# Side-chain swaps in a minibinder for a Streptomyces protein

The target was a peptidoglycan binding-like domain-containing protein from Streptomyces.

Target sequence: MRTRNGTILAAAAALGAGLLTASTATAADTPTAAPLPLCEYAINQPTGEGHMIRPGIRPGNYTCLLKQGHRMLGVKALQAGLVRCYGARIAVDMSFGPATKKALKAAQRRSGITADGIFGPTTSYTLRWPEYYDNGRFTGRCIRN

Starting binder: MDIDYDQVEMVVFFKDHVEIWYRDKDEDGGPRFRVLPVTREEAEELRREFERRGIPYEFAKEQ

The predicted pose of the binder on its target:
């Protein structure tokens, strides 16, 4: 039972297969590796008593990115959430600046996740978001997804 | 339809609702805004009113 014999032929058997396994370019299935979209909007998500506002792409899709340098409605939603639910003292101005990054890091630490100051999918689905009545008044509740 | 037009900072039209952000803060010092469910006809009526008042508005992209 010596592997030596198999070796001789095996070289052949090998592995012609290997000829273009490099073209595991079907790893081009990497469509799943596409860059995350930005959280362009403040999305209304219905609740039992009203709705909550959070960063997102569209209703039902909150898998997206915000980071320092971004300026969009999703940043406004993030800032509003940090102010209402995490006590941040920052402007709600749509601009993801150093103060927003610092506040986000604090919220991430408080939530037990990596505090890198980058709003990605983990942060998006871990943080709590403010709930409002239909008349726009804050219910006093912060709701996690 | 109680919109505080004098305080409106920004408006975003979605398919079935309108988001209105105000420049002033609520009683607790937090951001003030409204989410109004609207029909297509109501949305167009609001759009015309915002246009008449010179209030900036946007339409959210469909994704």
């Amino acid at each position: 039972m010596r592997t030596r014999n198999g070796t001789i032929l095996a070289a052949a058997a090998a592995l012609g297969a290997g000829l273009l396994t490099a073209s595991t370019a079907t790893a081009a299935d990497t469509p799943t590796a596409a860059p995350l979209p930005l959280c362009e909007y403040a999305i209304n998500q219905p609740t039992g008593e009203g709705h909550m506002i959070r960063p997102g792409i569209r209703p039902g899709n909150y898998t997206c990115l915000l980071k320092q340098g971004h300026r969009m409605l999703g940043v406004k939603a993030l800032q509003a959430g940090l102010v209402r639910c995490y006590g941040a003292r920052i402007a709600v101005d749509m601009s993801f600046g150093p103060a927003t990054k610092k506040a986000l890091k604090a919220a991430q630490r408080r939530s037990g996740i990596t505090a890198d100051g980058i709003f990605g999918p983990t942060t998006s689905y871990t943080l709590r978001w403010p709930e409002y009545y239909d008349n726009g008044r804050f219910t006093g509740r912060c709701i996690r997804n | 339809m109680d919109i505080d037009y004098d305080q409106v900072e920004m408006v975003v039209f979605f398919k079935d609702h309108v988001e209105i952000w105000y420049r002033d803060k609520d009683e607790d010092g937090g951001p003030r805004f409204r989410v109004l469910p609207v029909t297509r006809e109501e949305a167009e009526e609001l759009r015309r009113e915002f246009e008449r008042r010179g209030i900036p508005y946007e339409f959210a992209k469909e994704q």

Every structure and every effect reported here was computed rather than measured.

## 1. M10I and E19K

Taken together, M10I and E19K were predicted to strongly disfavor binding compared with the starting binder, the first reference. Binder M10, on the first strand, had rested against target L73 and M94, and binder E19, on the second, against target A42. The variant could not be placed reliably, so the branched isoleucine, the charge reversal or both may have been responsible.

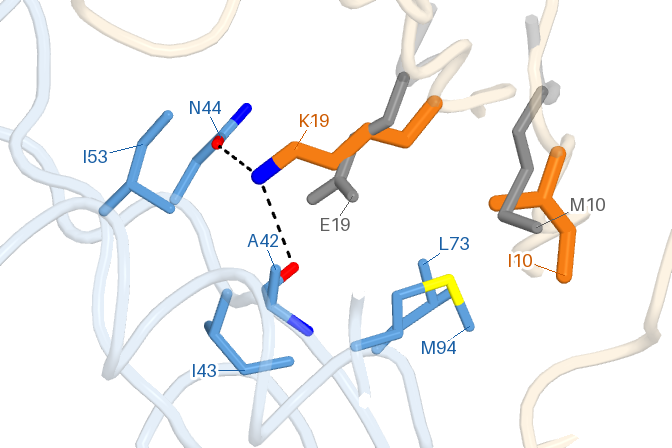
M10I and E19K near target A42, I53, L73 and M94, with old side chains gray, new ones orange and target residues blue. Throughout, dashed lines are the polar contacts of just the one model drawn; some don't hold up in repeat predictions, and the text doesn't count them.

## 2. M10F and Q63Y

Predicted affinity after M10F and Q63Y was greatly reduced, and the binding position became uncertain. The binder's terminal Q63 had only grazed target R58, whereas its M10 lay against target L73 and M94. A rigid ring may fit there less easily than flexible methionine, though neither swap was tested alone.

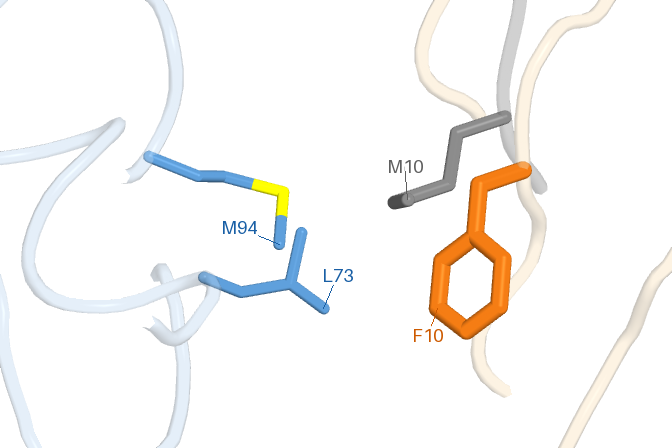
M10F beside target L73 and M94.

## 3. D26Q

When D26Q went into the binder, modelled affinity fell sharply. D26, in a binder loop, had formed a salt bridge with R84 on a target helix, and the variant had no dependable placement. Glutamine is longer and uncharged, which suggests that the charge pair helped anchor the loop.

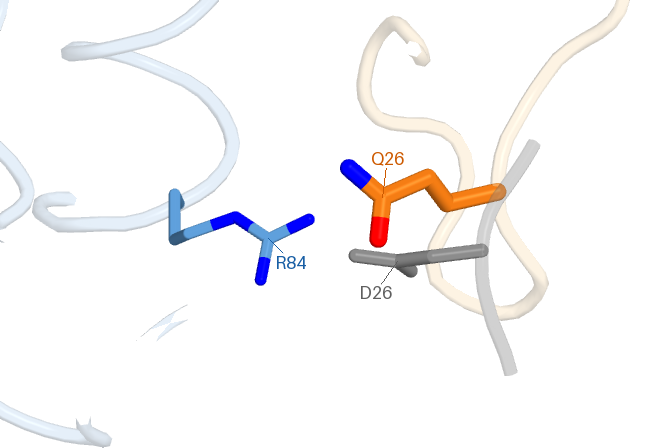
D26Q beside target R84.

## 4. E9M and G30L

E9M and G30L were expected to lower affinity greatly. The first removed a salt bridge from the binder's first strand to target K76, and the second put bulk on a loop glycine that had skimmed target R84. Losing the charge pair was a plausible cause, but no trustworthy complex emerged to settle it.

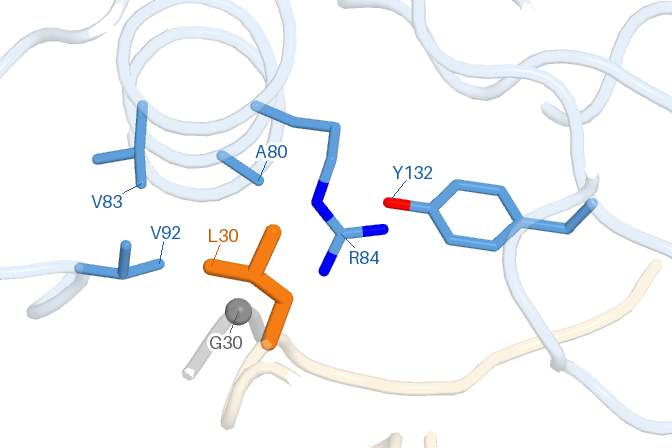
G30L near target A80, V83, R84 and V92.

## 5. W21Q and F33N

According to the prediction, the design with W21Q and F33N bound worse than the reference. Binder W21 had covered target A42 and K76, while binder F33, on the third strand, had met target I53 and Y132. Replacing both aromatic groups with polar amides probably cost nonpolar contact, although the new arrangement was too uncertain to inspect.

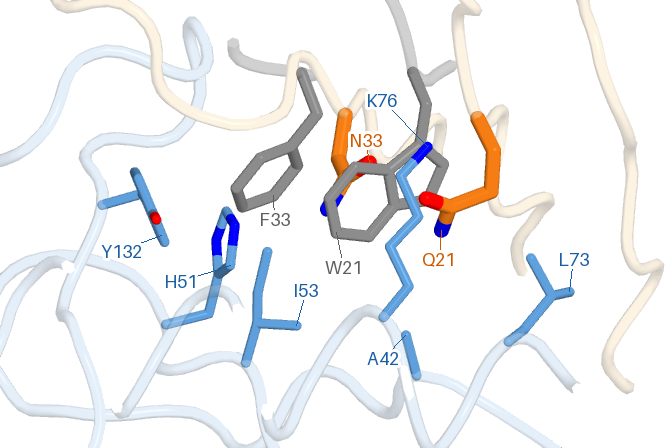
W21Q and F33N among target A42, I53, K76 and Y132.

## 6. E19F and D28L

Taken together, E19F and D28L appeared to favor binding in the prediction, and this design became the reference. Binder F19 kept the contact with target A42 and also reached I53, a nonpolar pair that should suit a ring better than a carboxylate. Binder L28 gave up aspartate's salt bridge with target R84 and instead leaned on that arginine and target F138.

Elsewhere, binder W21 gained target L73, and binder R34 lost a hydrogen bond to the backbone of target N135. Added nonpolar contact may explain the gain, but neither swap could be credited alone.

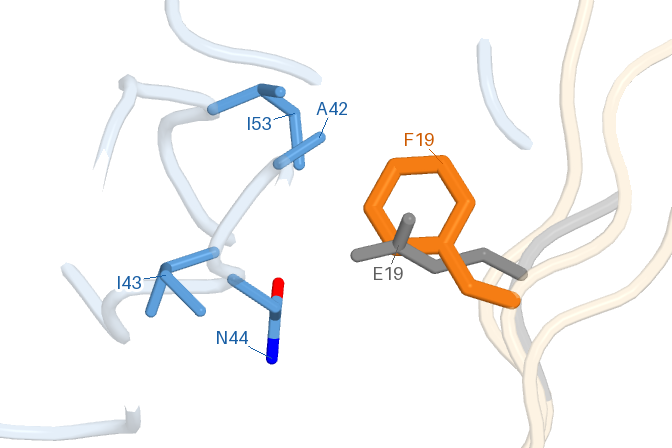
E19F beside target A42, I43, N44 and I53.

## 7. R34K

Computed affinity after R34K was reduced. On the binder's third strand, R34 had lain against target N135, while lysine found no lasting partner. Both are positive, so arginine's reach and flat guanidinium group probably mattered more than charge.

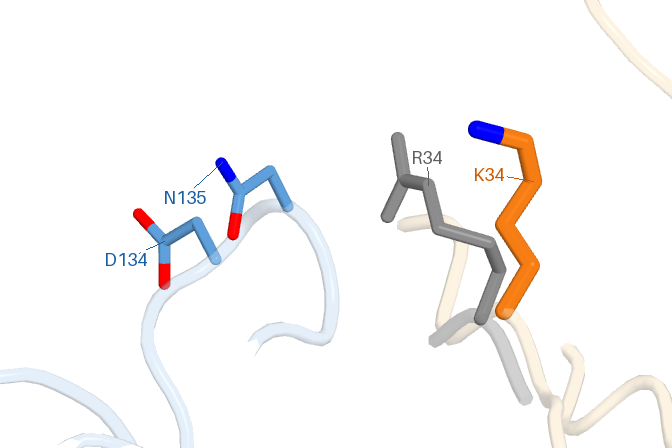
R34K near target D134 and N135.

## 8. M10R and E27K

With M10R and E27K in the binder, predicted affinity fell. Binder M10 had touched target L73, and binder E27 had brushed target R137. The binder now sat differently, and neither new residue held a contact. A charge beside leucine, or lysine near arginine, could each have been unfavorable.

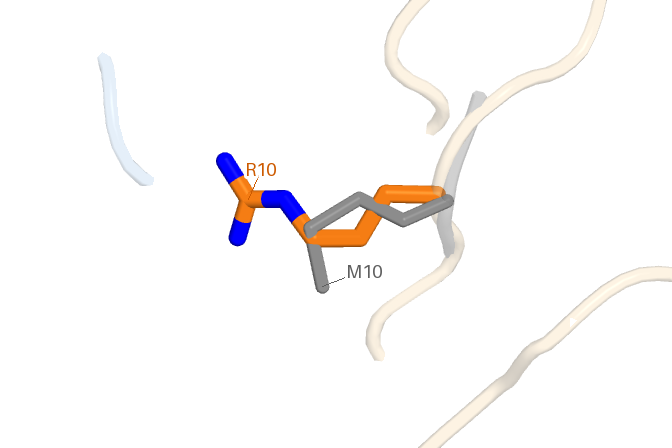
M10R, with the old binder laid onto the new pose and no target residue close enough to draw.

## 9. F33L

F33L was expected to raise affinity greatly and was carried into the new reference. Binder L33 retained the ring's contacts with target I53 and Y132 and added a backbone-to-backbone hydrogen bond with target G136. The backbones of binder G30 and P31 also gained hydrogen bonds to target R84.

Binder V12 shifted from target Y41 to L73, while binder W21 and L28 lost target L73 and R84, respectively. The smaller, still hydrophobic side chain may have let the binder's backbone settle closer.

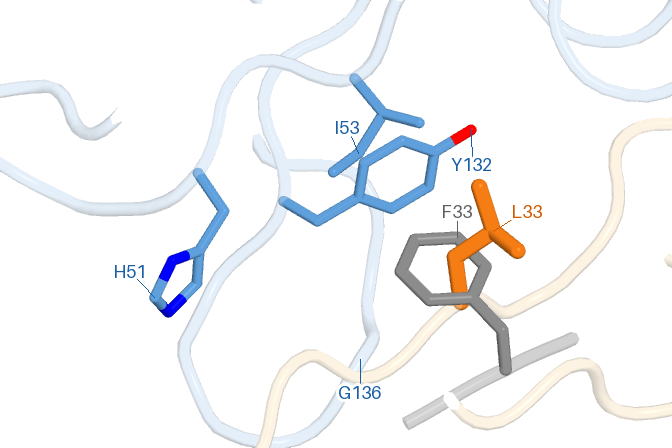
F33L among target H51, I53, Y132 and G136.

## 10. G30V and L33V

According to the prediction, the design with G30V and L33V bound better than the reference, which it replaced. Binder V30 exchanged glycine's backbone hydrogen bond to target R84 for packing against target V83 and R84. Binder V33 lost leucine's packing and hydrogen bond, only skimming target I53 and G136.

Meanwhile, binder H17 gained a hydrogen bond to target N44, binder V12 returned to target Y41, and binder P31 let go of target A80 and R84. The new helix contact may have outweighed the losses, but the swaps were not separated.

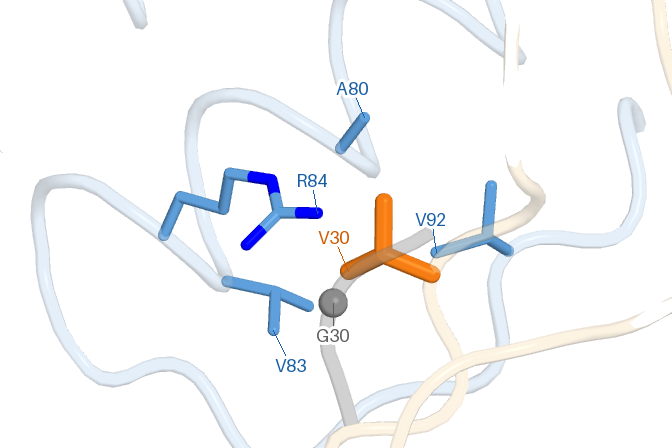
G30V near target A80, V83, R84 and V92.

## 11. W21M and G29I

As a pair, W21M and G29I were predicted to strongly disfavor binding. Binder W21 had spanned target A42, L73 and K76, while binder G29 had scarcely reached target V92. Methionine may cover too little surface, or isoleucine may strain the loop. With no reliable placement, both explanations remained open.

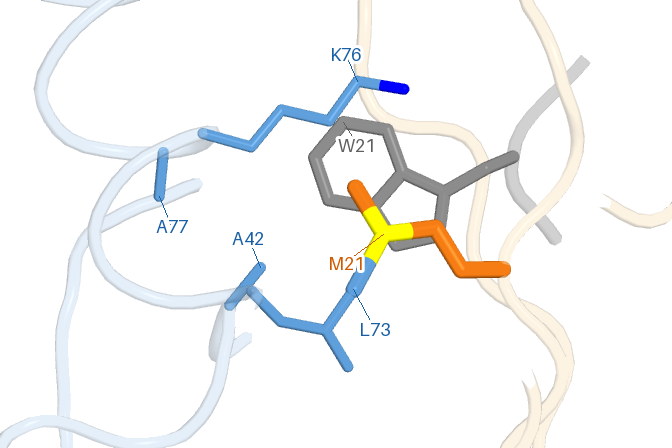
W21M among target A42, L73, K76 and A77.

## 12. E58I

Predicted affinity after E58I was essentially unchanged, and the reference stayed. On the binder's fourth strand, E58 had grazed target Y41, and isoleucine made only glancing contact with target Y41 and L73. The position seemed too peripheral for added hydrophobicity to help.

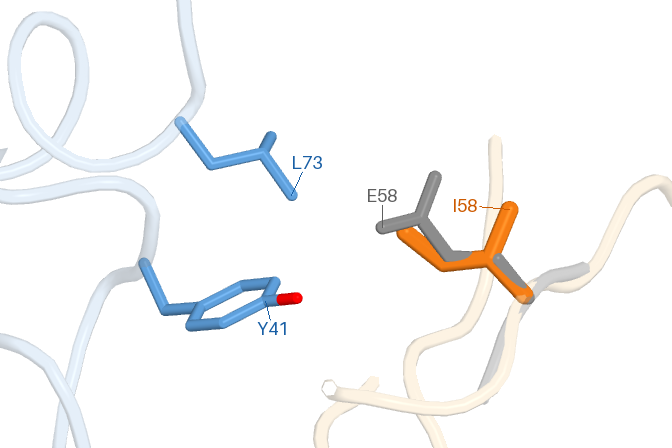
E58I near target Y41 and L73.

## 13. K61R

When K61R went into the binder, modelled affinity roughly held, and the swap was not kept. Arginine lost lysine's packing against target E40 but preserved the salt bridge to it and the backbone hydrogen bond to target Y41. Either positive side chain appeared to serve in this loop.

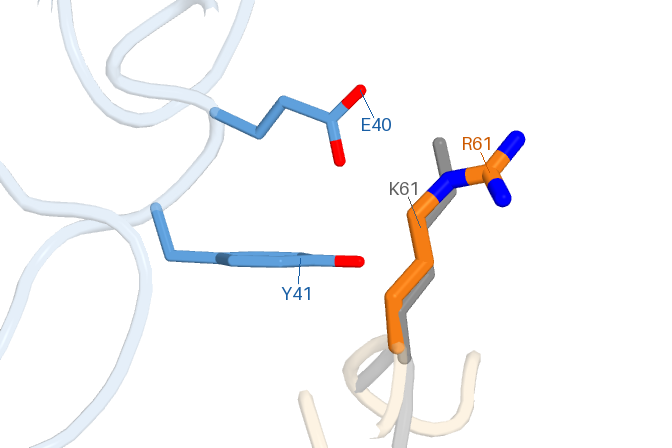
K61R beside target E40 and Y41.

## 14. Q63D

Q63D was expected to leave affinity about the same and was not retained. The binder's last residue had lightly touched target R58 and P59. Aspartate still only brushed that arginine, forming no salt bridge despite the opposite charges.

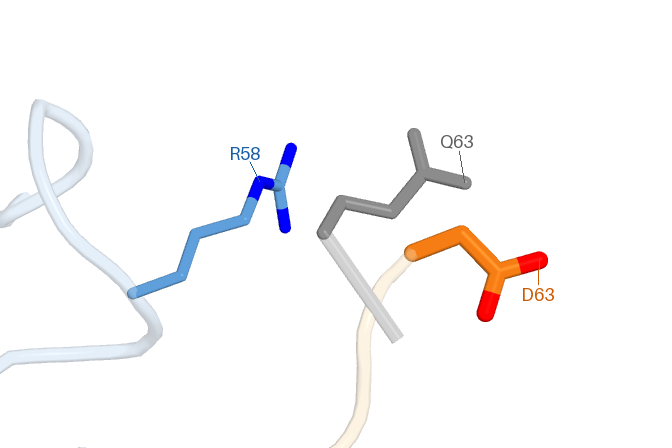
Q63D near target R58, with the old binder laid onto the new pose.

## 15. V33A and K61S

According to the prediction, the design with V33A and K61S bound worse than the reference. Binder position 33 stayed in faint contact with target I53 and G136. Binder S61, however, lost both the salt bridge to target E40 and the backbone hydrogen bond to target Y41. That made K61S the likelier cause, though it was not isolated.

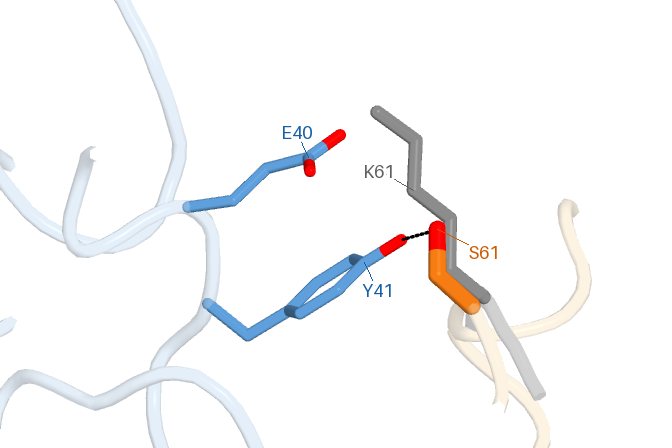
K61S beside target E40 and Y41.

## 16. D26Q

Taken on its own in the current reference, D26Q was predicted to strongly disfavor binding. The salt bridge to target R84 disappeared, and glutamine made no stable contact in its place. Binder F19 gained target I43 and N44, evidently without compensating. Together with design 3, this pointed to a need for aspartate's charge in both backgrounds.

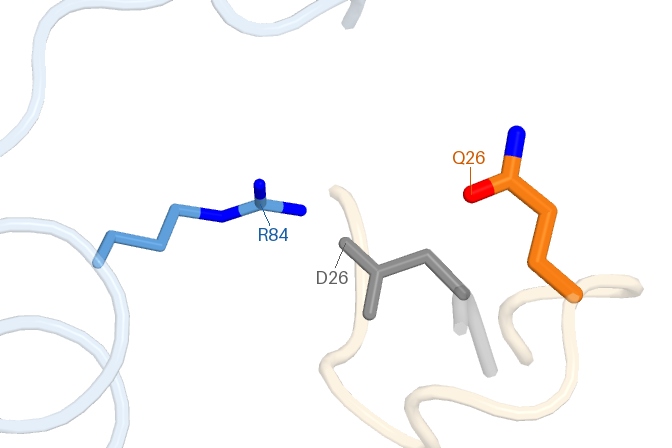
D26Q next to target R84.

## 17. W21V and V35N

Computed affinity after W21V and V35N was greatly reduced. Binder V21 still touched target K76 but no longer reached A42 or L73. Binder N35 kept valine's contacts with target N44 and H51 and added a hydrogen bond to the former. However, binder H17 lost its own bond to target N44, and binder E9 lost its salt bridge to target K76. Removing the broad indole ring was a plausible cause, though not separable from V35N.

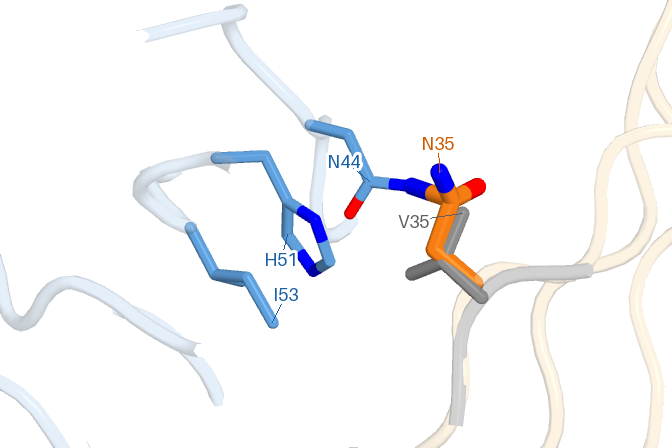
V35N near target N44, H51 and I53.

## 18. F14Y and E58R

With F14Y and E58R in the binder, predicted affinity fell steeply. Binder F14 had nestled against target Y41, I43 and P59. Tyrosine kept only I43 of these, while hydrogen bonding to the backbone of target A42. Binder R58 merely grazed target L73. Accommodating the hydroxyl may have displaced the ring, although the charge reversal could also have contributed.

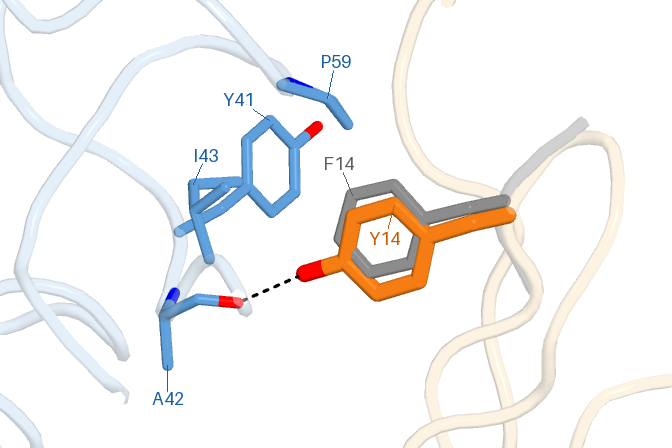
F14Y among target Y41, A42, I43 and P59.

## 19. V30R

V30R was expected to lower affinity greatly, and the variant could not be positioned with confidence. Binder V30 had rested on target V83 and R84. A long, positive side chain would plausibly crowd this helix surface and repel the target's arginine.

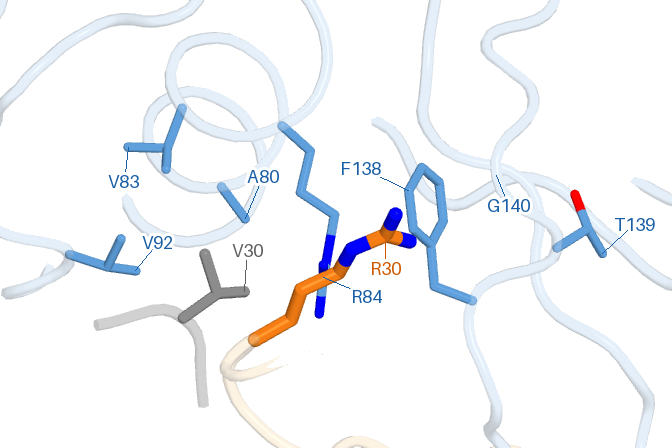
V30R near target A80, V83, R84 and F138, with the variant laid onto the earlier design's pose.

## What the target wants from a binder

Design 10 was the best overall, with predicted binding far better than the start's and a confidently modelled interface. It differed from the start by E19F, D28L, G30V and F33V.

Final binder: MDIDYDQVEMVVFFKDHVFIWYRDKDELGVPRVRVLPVTREEAEELRREFERRGIPYEFAKEQ

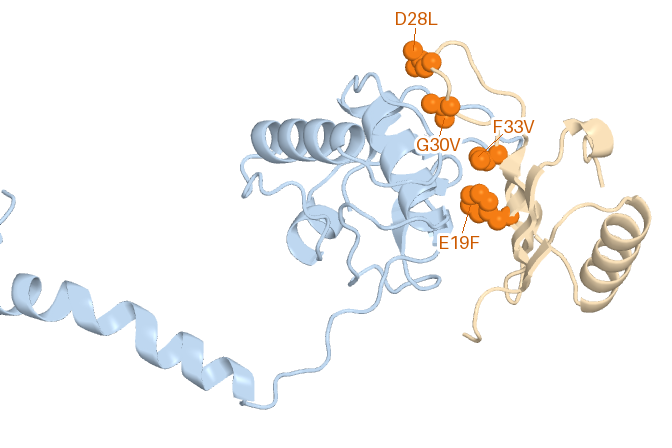
The whole final complex, with the target pale blue, the binder pale orange and side chains that differ from the start as orange spheres.

The predictions favored an aromatic binder face: F14 against target Y41, I43 and P59, F19 against target A42 and I53, and W21 across target A42, L73 and K76. They also favored nonpolar binder L28 and V30 against the target helix bearing V83 and R84. Most of this evidence came from paired swaps. At binder position 33, leucine was strongly preferred to phenylalanine, and valine was accommodated alongside V30.

Among charged binder residues, the predictions favored aspartate at 26 facing target R84, arginine at 34 beside target D134 and N135, and lysine or arginine at 61 facing target E40. Binder E9 opposite target K76 probably helped too, while the single swaps at binder positions 58 and 63 offered little.

The predictions argued most directly against neutralizing binder D26, replacing binder R34 with lysine or putting arginine at binder position 30. Paired swaps also cautioned against shrinking binder W21, replacing its M10 or adding a hydroxyl to its F14.